# Nanobody designs against a Rhodococcus MazG-like protein

The target is a MazG-like nucleotide pyrophosphohydrolase family protein from Rhodococcus.

Target sequence: MTQELTGIELEVPSNAELYQVVLDMAQAAKAGNTSGWLAARYSGLPLEDLAYTCTEMLGILIENNAIREGVHPADMWRRLRTDGVDEFG

Starting nanobody, numbered sequentially along the chain: QVQLQESGGGLVQAGGSLRLSCAASAALSSIHIIGWYRQAPGKERAAAAAAARDGTTVAADSVKGRFTISRDNAKNTVYLQMNSLKPEDTAVYYCAADLQAGSSETYWGQGTQVTVSS

This is the structural model for those sequences.
Amino acid sequence: MTQELTGIELEVPSNAELYQVVLDMAQAAKAGNTSGWLAARYSGLPLEDLAYTCTEMLGILIENNAIREGVHPADMWRRLRTDGVDEFG
Amino acid sequence: QVQLQESGGGLVQAGGSLRLSCAASAALSSIHIIGWYRQAPGKERAAAAAAARDGTTVAADSVKGRFTISRDNAKNTVYLQMNSLKPEDTAVYYCAADLQAGSSETYWGQGTQVTVSS
Repeated sequence: MTQELTGIELEVPSNAELYQVVLDMAQAAKAGNTSGWLAARYSGLPLEDLAYTCTEMLGILIENNAIREGVHPADMWRRLRTDGVDEFG
Repeated sequence: QVQLQESGGGLVQAGGSLRLSCAASAALSSIHIIGWYRQAPGKERAAAAAAARDGTTVAADSVKGRFTISRDNAKNTVYLQMNSLKPEDTAVYYCAADLQAGSSETYWGQGTQVTVSS
């Protein structure tokens, strides 16, 4: 029985841990701080979890910003797909 | 596919309050985002407030602090509490739901009229 994988009990990172690391990565990336980005990227959390969390947070921000501006989320997604390169420049 | 039915609209004096309801034919947990949009005469339809599947909510800056969206998962119903109403809030209010993020298909209710008299 398990063992679990004993020794091999995978630690599933909490959403809070994932969000914190993704924020560190995002701040570093925005600042052009490659070494800070790498330090956060290799902090021990799985890349697939970080990537999913990052894109999840991006989606949340896109849709919340749409509503705050009075725009329907579907229209904001469409606008970003057509004009997004210019907006992220 | 989702059917949405709004209710609770009506005539109210400025400074008053109304509560709109939107009953959904599907579990709210199966809906990515559901919210309230309004169209005033001669204007484009604009978002007022929305609730995401995870329970978070957001309101347009134009109504923040006055409008609050809430949901009752057991009743598959979303509410819009509108306080401190102004004549500028006069519009047809629509409930709308997207089942998936970035979906090209949005499901709309038929709308309920809110009229705020000065």

All structures and binding outcomes here come from computation, and none is measured.

## The CDR2 and CDR3 margins

The first design changes the binder's alanine 50 to leucine, aspartate 98 to proline and serine 103 to glycine, and is predicted to perform worse than the parent sequence. In the parent, Ala50 rests against the target's Ile67, while the two CDR3 residues graze the target's Ala74, with Asp98 also near its His72. The variant has no reliable pose, so crowding at position 50 and a distorted loop are only possibilities.

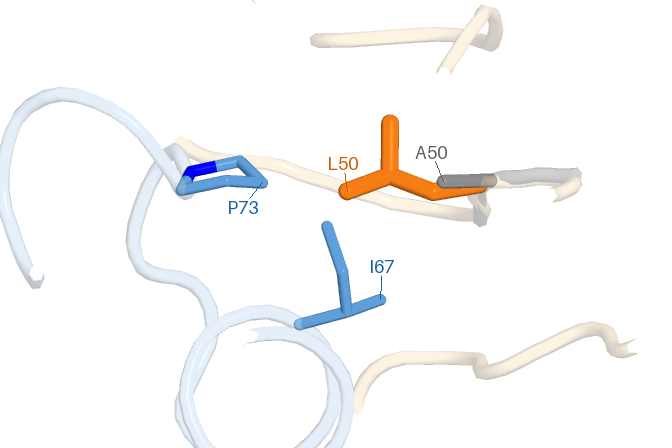
Alanine 50 to leucine, overlaid on the parent's pose, with the old side chain gray, the new one orange and the target's Ile67 and Pro73 blue. Dashes in these pictures mark polar contacts in a single prediction; the text goes by what most predictions agree on, which may be fewer bonds.

If alanine 59 and alanine 101 both become glycine, the binder is expected to bind about equally well. Position 59 still brushes the target's Ile67 and Arg68, and position 101 loses a faint contact with its Glu63. Neither methyl group seems to contribute much, and the parent stays.

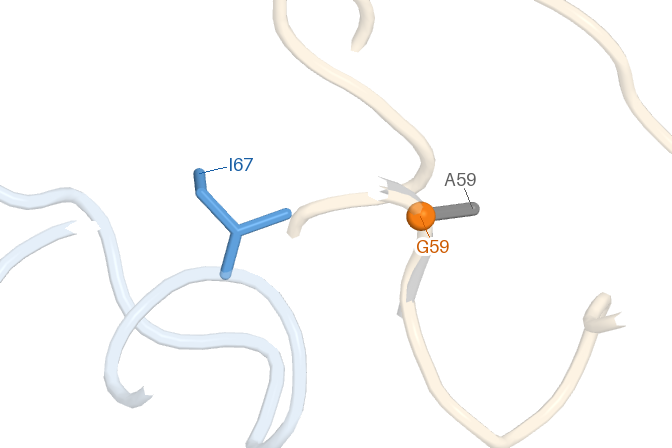
Alanine 59 to glycine, beside the target's Ile67.

Aspartate 98 to glutamate, glycine 102 to serine and serine 103 to asparagine leave the predicted hold looser. The original residues only skim the target, with Gly102 near its Glu63 and Trp77. All the replacements are larger and may fit poorly, but no dependable pose shows how.

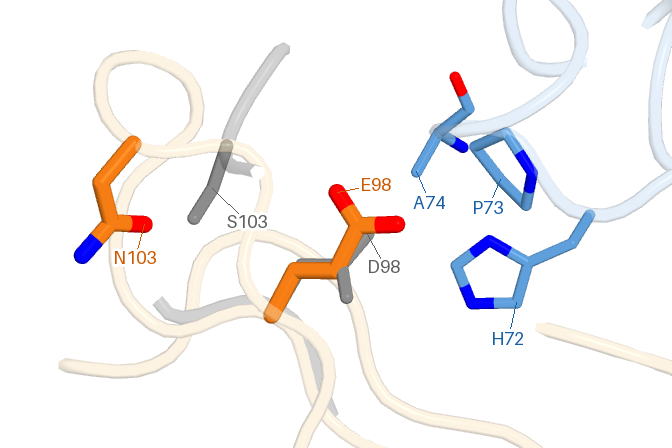
Aspartate 98 to glutamate and serine 103 to asparagine, overlaid on the parent's pose near the target's His72, Pro73 and Ala74.

With alanine 59 to valine, aspartate 98 to threonine and serine 103 to tyrosine, the complex is predicted to form less readily. Branched or bulky side chains replace residues that had little contact, and the variant's placement is uncertain. The starting sequence remains the parent.

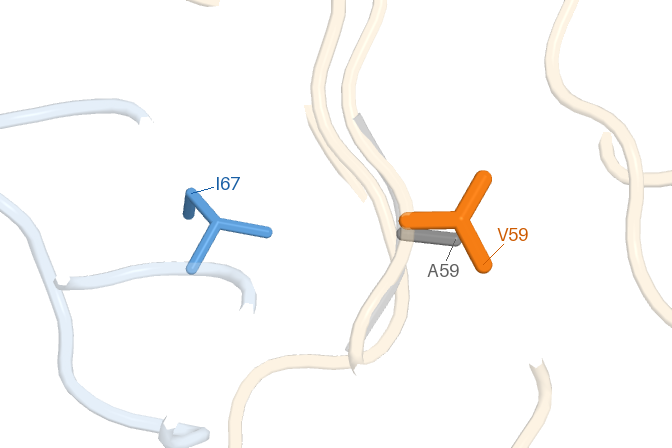
Alanine 59 to valine, beside the target's Ile67.

## The helix bearing the target's Glu63, Asn64 and Ile67

For isoleucine 33 to leucine with alanine 52 to phenylalanine, computed affinity increases. In CDR1, Ile33 only grazed the target's Glu63 and Pro73, whereas Leu33 settles against that proline. In CDR2, Ala52 made no lasting contact, and Phe52 reaches the target's Glu63. Both plausibly bury more surface, and both carry forward. In this new parent, the binder's Asp98 also hydrogen-bonds to the target's His72.

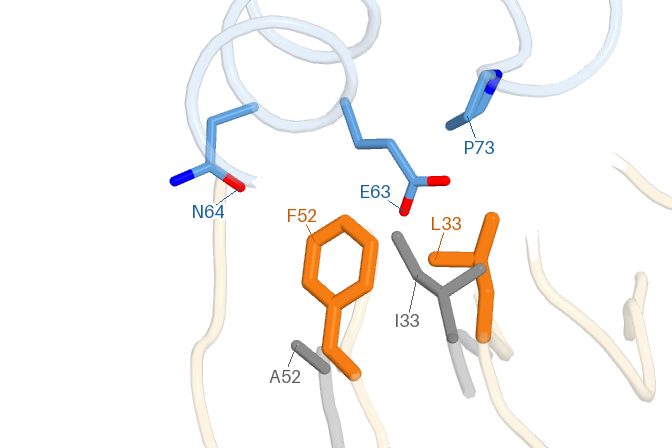
Isoleucine 33 to leucine and alanine 52 to phenylalanine, with the target's Glu63, Asn64 and Pro73.

Predicted affinity after phenylalanine 52 to leucine and aspartate 98 to valine stands far below the parent's. No trustworthy pose emerges. The pair removes the ring lying on the target's Glu63 and the carboxylate bonded to its His72, and either loss could matter.

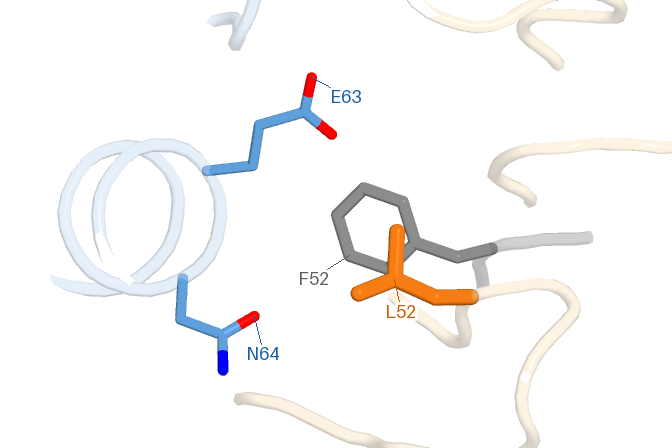
Phenylalanine 52 to leucine, near the target's Glu63 and Asn64.

The design with phenylalanine 52 to histidine and aspartate 98 to serine is predicted to perform on par with the parent. His52 trades packing against the target's Glu63 for a hydrogen bond to its Asn64, while Ser98 keeps only slight contact with its His72. The Asp98 bond therefore looks dispensable here, perhaps because the new bond compensates. The parent is retained.

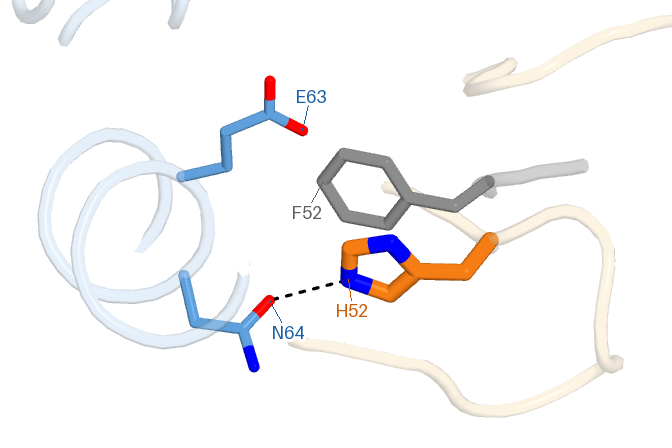
Phenylalanine 52 to histidine, near the target's Glu63 and Asn64.

If histidine 32 goes to tyrosine, valine 58 to isoleucine and glycine 102 to proline, the binder is expected to bind better. Tyr32 preserves the histidine's hydrogen bond and packing with the target's Glu63. The longer Ile58 covers the target's Arg68 as well as its Asn64 and Ile67. Pro102 makes no persistent contact, though it may stiffen CDR3. The credit cannot be divided, and all three enter the parent sequence.

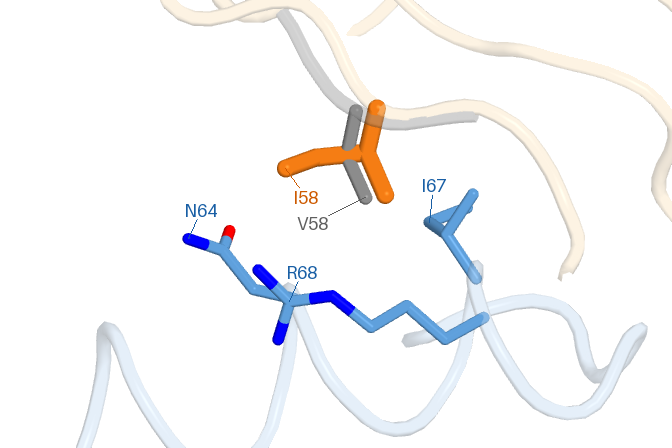
Valine 58 to isoleucine, with the target's Asn64, Ile67 and Arg68.

Alanine 50 to asparagine and phenylalanine 52 to lysine leave the modelled hold much looser. Asn50 still lies against the target's Ile67, which the binder's Leu33 now also reaches. Lys52 hydrogen-bonds to the target's Asn64 and forms no salt bridge with its Glu63. Putting polar groups beside the hydrophobic Ile67, while losing the ring, may cost more than that bond returns.

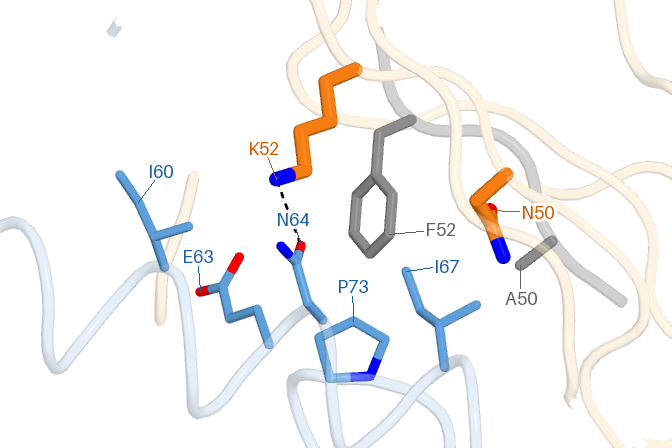
Phenylalanine 52 to lysine and alanine 50 to asparagine, with the target's Ile60, Glu63, Asn64, Ile67 and Pro73.

With phenylalanine 52 to tyrosine and isoleucine 58 to leucine, the partners are predicted to associate less readily. Tyr52 adds a hydrogen bond to the target's Glu63 and contact with its Ile67, and the binder's Thr106 meets the target's His72. Leu58, however, no longer reaches the target's Arg68. That loss, or the cost of burying a hydroxyl, may outweigh the gains.

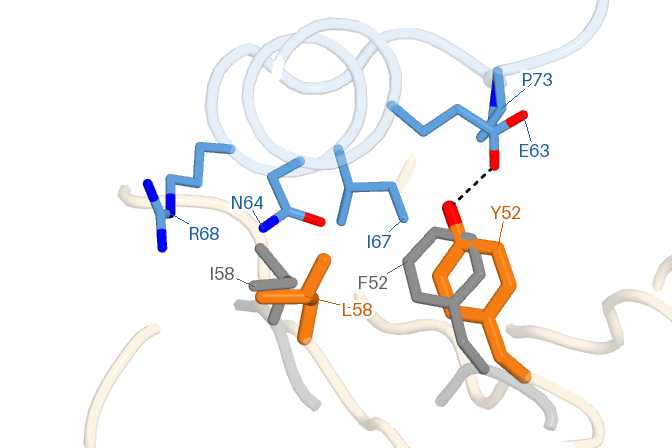
Phenylalanine 52 to tyrosine and isoleucine 58 to leucine, with the target's Glu63, Asn64, Ile67, Arg68 and Pro73.

## Between the target's helix and Pro73

For leucine 33 to valine with phenylalanine 52 to asparagine, computed affinity drops sharply. The smaller residues lose their respective contacts with the target's Pro73 and Glu63, and the Asp98 hydrogen bond disappears. The binder's Ala47 gains contact with the target's Ile67, as do its Thr106 and Trp108 with the target's His72, but these apparently cannot replace the lost packing.

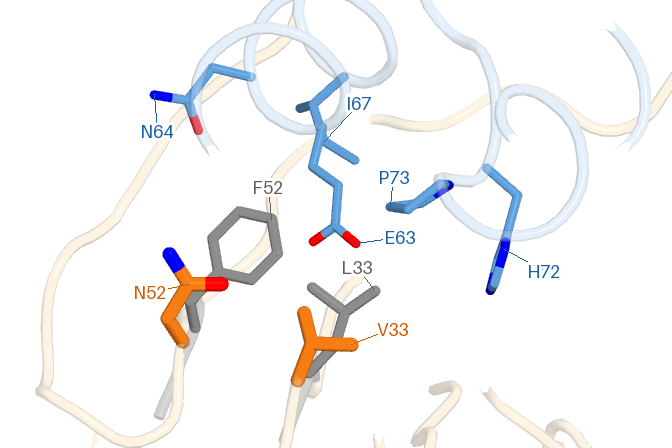
Phenylalanine 52 to asparagine and leucine 33 to valine, with the target's Glu63, Asn64, Ile67, His72 and Pro73.

Expected affinity after tyrosine 32 to phenylalanine and alanine 59 to asparagine lies far below the parent's, and the pose is unresolved. Phenylalanine lacks the hydroxyl suited to bonding with the target's Glu63, which suggests that a ring alone is insufficient. The larger Asn59 could equally be responsible.

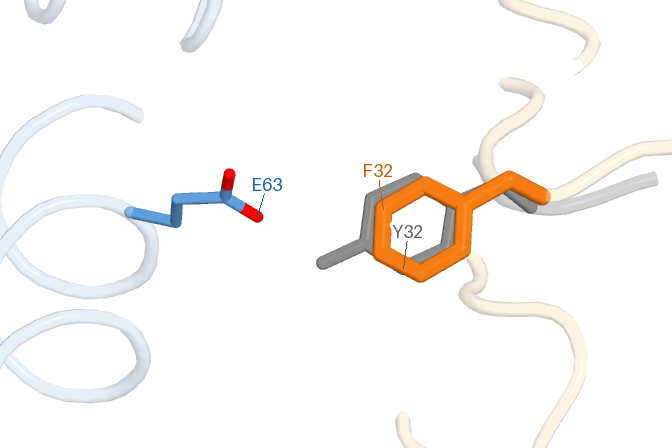
Tyrosine 32 to phenylalanine, beside the target's Glu63.

The design with phenylalanine 52 to aspartate and isoleucine 58 to glycine is predicted to perform far worse. It has no credible pose. Asp52 would bring a negative charge near the target's Glu63, and Gly58 has no side chain to cover the target's Asn64, Ile67 and Arg68.

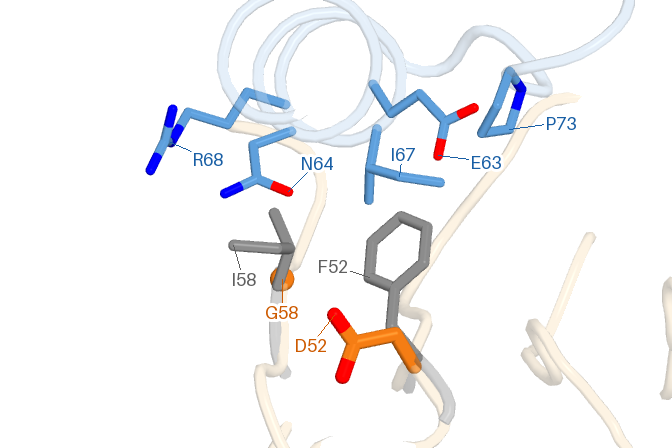
Isoleucine 58 to glycine and phenylalanine 52 to aspartate, overlaid on the parent's pose with the target's Glu63, Asn64, Ile67, Arg68 and Pro73.

If leucine 33 becomes histidine and phenylalanine 52 becomes methionine, the binder is expected to bind worse. His33 keeps contact with the target's Pro73 and adds packing and a hydrogen bond with its Glu63, while the binder's Ala47 gains the target's Ile67. Met52 merely skims the helix, so a flexible chain may be a poor substitute for the flat ring.

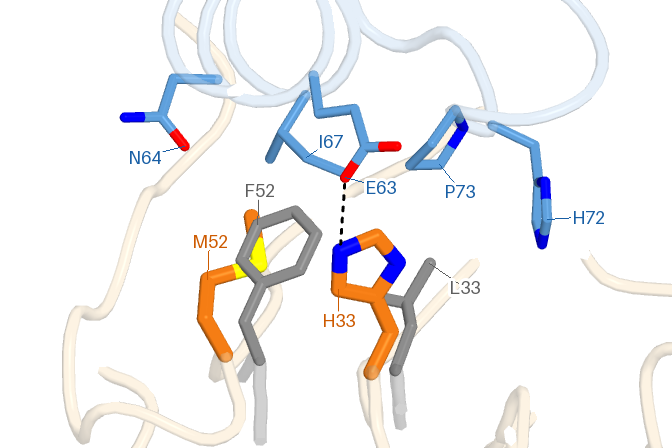
Phenylalanine 52 to methionine and leucine 33 to histidine, with the target's Glu63, Asn64, Ile67, His72 and Pro73.

Tyrosine 32 to alanine and phenylalanine 52 to isoleucine leave the predicted hold far looser. Both rings that met the target's Glu63 are gone, along with the tyrosine's hydrogen bond. This plausibly removes an anchor, although no firm pose is available to check.

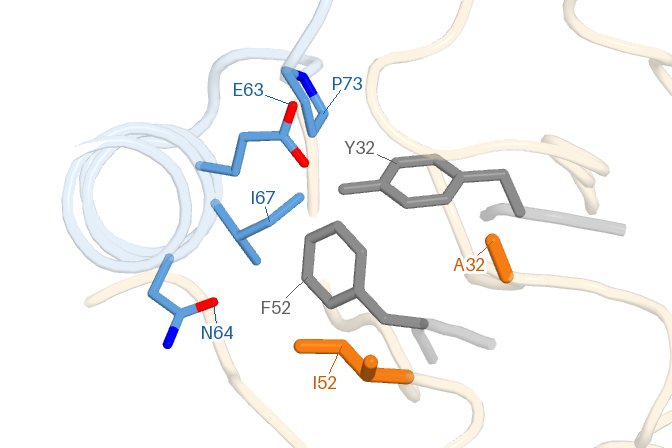
Phenylalanine 52 to isoleucine and tyrosine 32 to alanine, with the target's Glu63, Asn64, Ile67 and Pro73.

With leucine 33 to alanine and alanine 50 to phenylalanine, the complex is predicted to form much less readily, and its geometry is uncertain. Ala33 is probably too short to reach the target's Pro73, while Phe50 may crowd the target's Ile67, which alanine already touches.

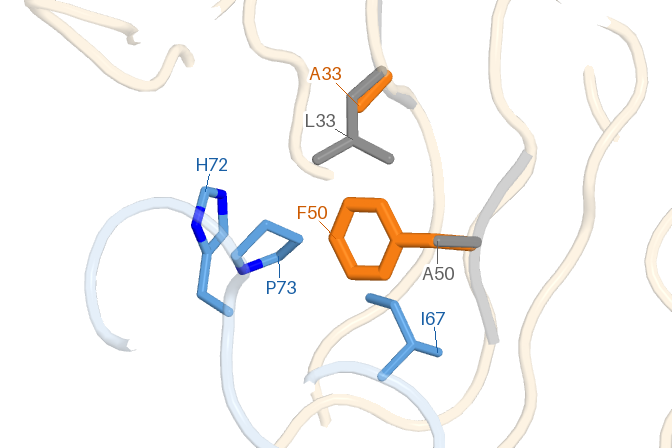
Leucine 33 to alanine and alanine 50 to phenylalanine, overlaid on the parent's pose with the target's Ile67, His72 and Pro73.

## The rim of the site and the target's Glu63

For alanine 59 to proline with glutamine 100 to threonine, computed affinity rises. Pro59 brushes the target's Ile67 and Arg68 just as alanine did, and position 100 has no stable contact before or after. Elsewhere, the binder's Phe52 now also rests on the target's Ile67. The mutated residues' own contacts do not explain the gain, so an effect on loop shape is possible. Both mutations carry forward.

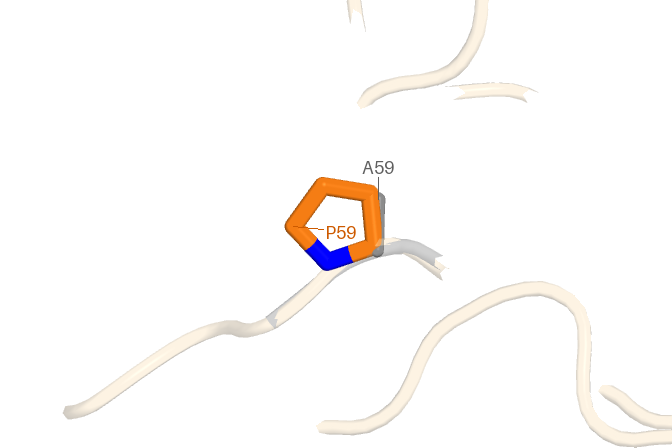
Alanine 59 to proline, with no target residue close enough to be drawn.

Predicted affinity after leucine 33 to isoleucine, phenylalanine 52 to tyrosine and threonine 106 to lysine falls far below the parent's. Ile33 retains the target's Pro73, and Tyr52 keeps the ring's packing while hydrogen-bonding to the target's Glu63. Lys106 lies against the target's His72 and forms a salt bridge with its Asp75, but sits near its positively charged Arg78. The Asp98 hydrogen bond is lost too. That loss and charge repulsion may contribute, as may the tyrosine.

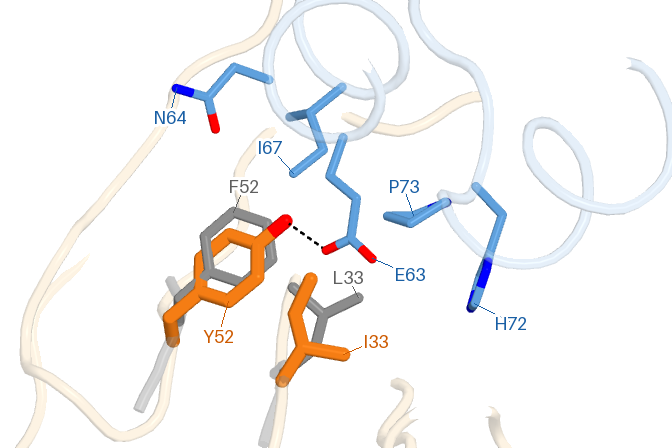
Phenylalanine 52 to tyrosine and leucine 33 to isoleucine, with the target's Glu63, Asn64, Ile67, His72 and Pro73.

The design with tyrosine 32 to histidine and proline 59 to histidine is predicted to perform far worse than the parent. His32 still hydrogen-bonds to the target's Glu63, and His59 stays at the edge of the site, but Phe52 loses the target's Ile67. That contact arrived in the design that introduced Pro59, hinting that the proline helps position CDR2.

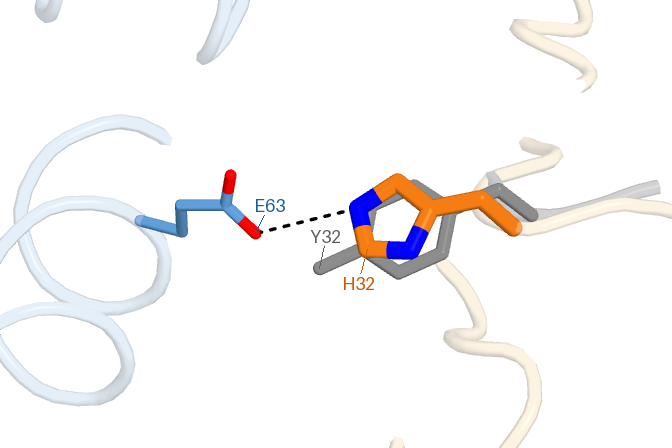
Tyrosine 32 to histidine, beside the target's Glu63.

## The whole interface

The best design carries Tyr32, Leu33, Phe52, Ile58, Pro59, Thr100 and Pro102. It is predicted to bind far better than the starting nanobody, with moderate confidence in the modelled interface.

Final sequence: QVQLQESGGGLVQAGGSLRLSCAASAALSSIYLIGWYRQAPGKERAAAAAAFRDGTTIPADSVKGRFTISRDNAKNTVYLQMNSLKPEDTAVYYCAADLTAPSSETYWGQGTQVTVSS

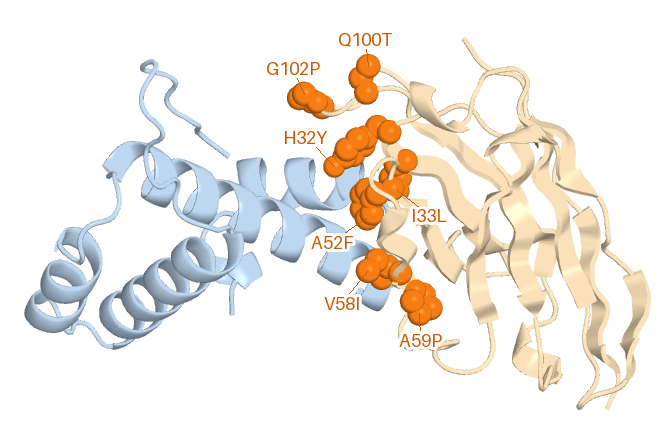
The final complex, with the target pale blue, the binder pale orange and side chains that differ from the start as orange spheres.

Because every design combines mutations, preferences at single positions are inferences. Along the target's helix, the predictions favor a hydrogen-bond donor at binder position 32, preferably tyrosine, facing Glu63. They also favor close hydrophobic packing: phenylalanine at binder position 52 across the target's Glu63 and Ile67, isoleucine at 58 over its Asn64 and Ile67, and a small alanine at 50. Histidine is the only replacement for Phe52 found in a design that keeps pace with its parent.

Further along the target, Pro73 suits the binder's Leu33, and His72 meets the binder's Tyr37 and Asp98, though serine at 98 is tolerated alongside His52. The binder's Ala47 and Asp61 make backbone hydrogen bonds to the target's Gly70 and Arg68, respectively. Like Tyr37, these framework residues are never mutated, so their importance is untested. Prolines at binder positions 59 and 102 accompany gains, possibly by shaping the loops.

The predictions disfavor designs that shrink binder positions 33 or 58, enlarge 50, remove the donor at 32, put a charged or non-aromatic residue at 52, or place lysine at 106 near the target's Arg78. Added hydrogen bonds and salt bridges repeatedly fail to raise predicted affinity, so preserving the packing around the target's Glu63, Ile67 and Pro73 comes first.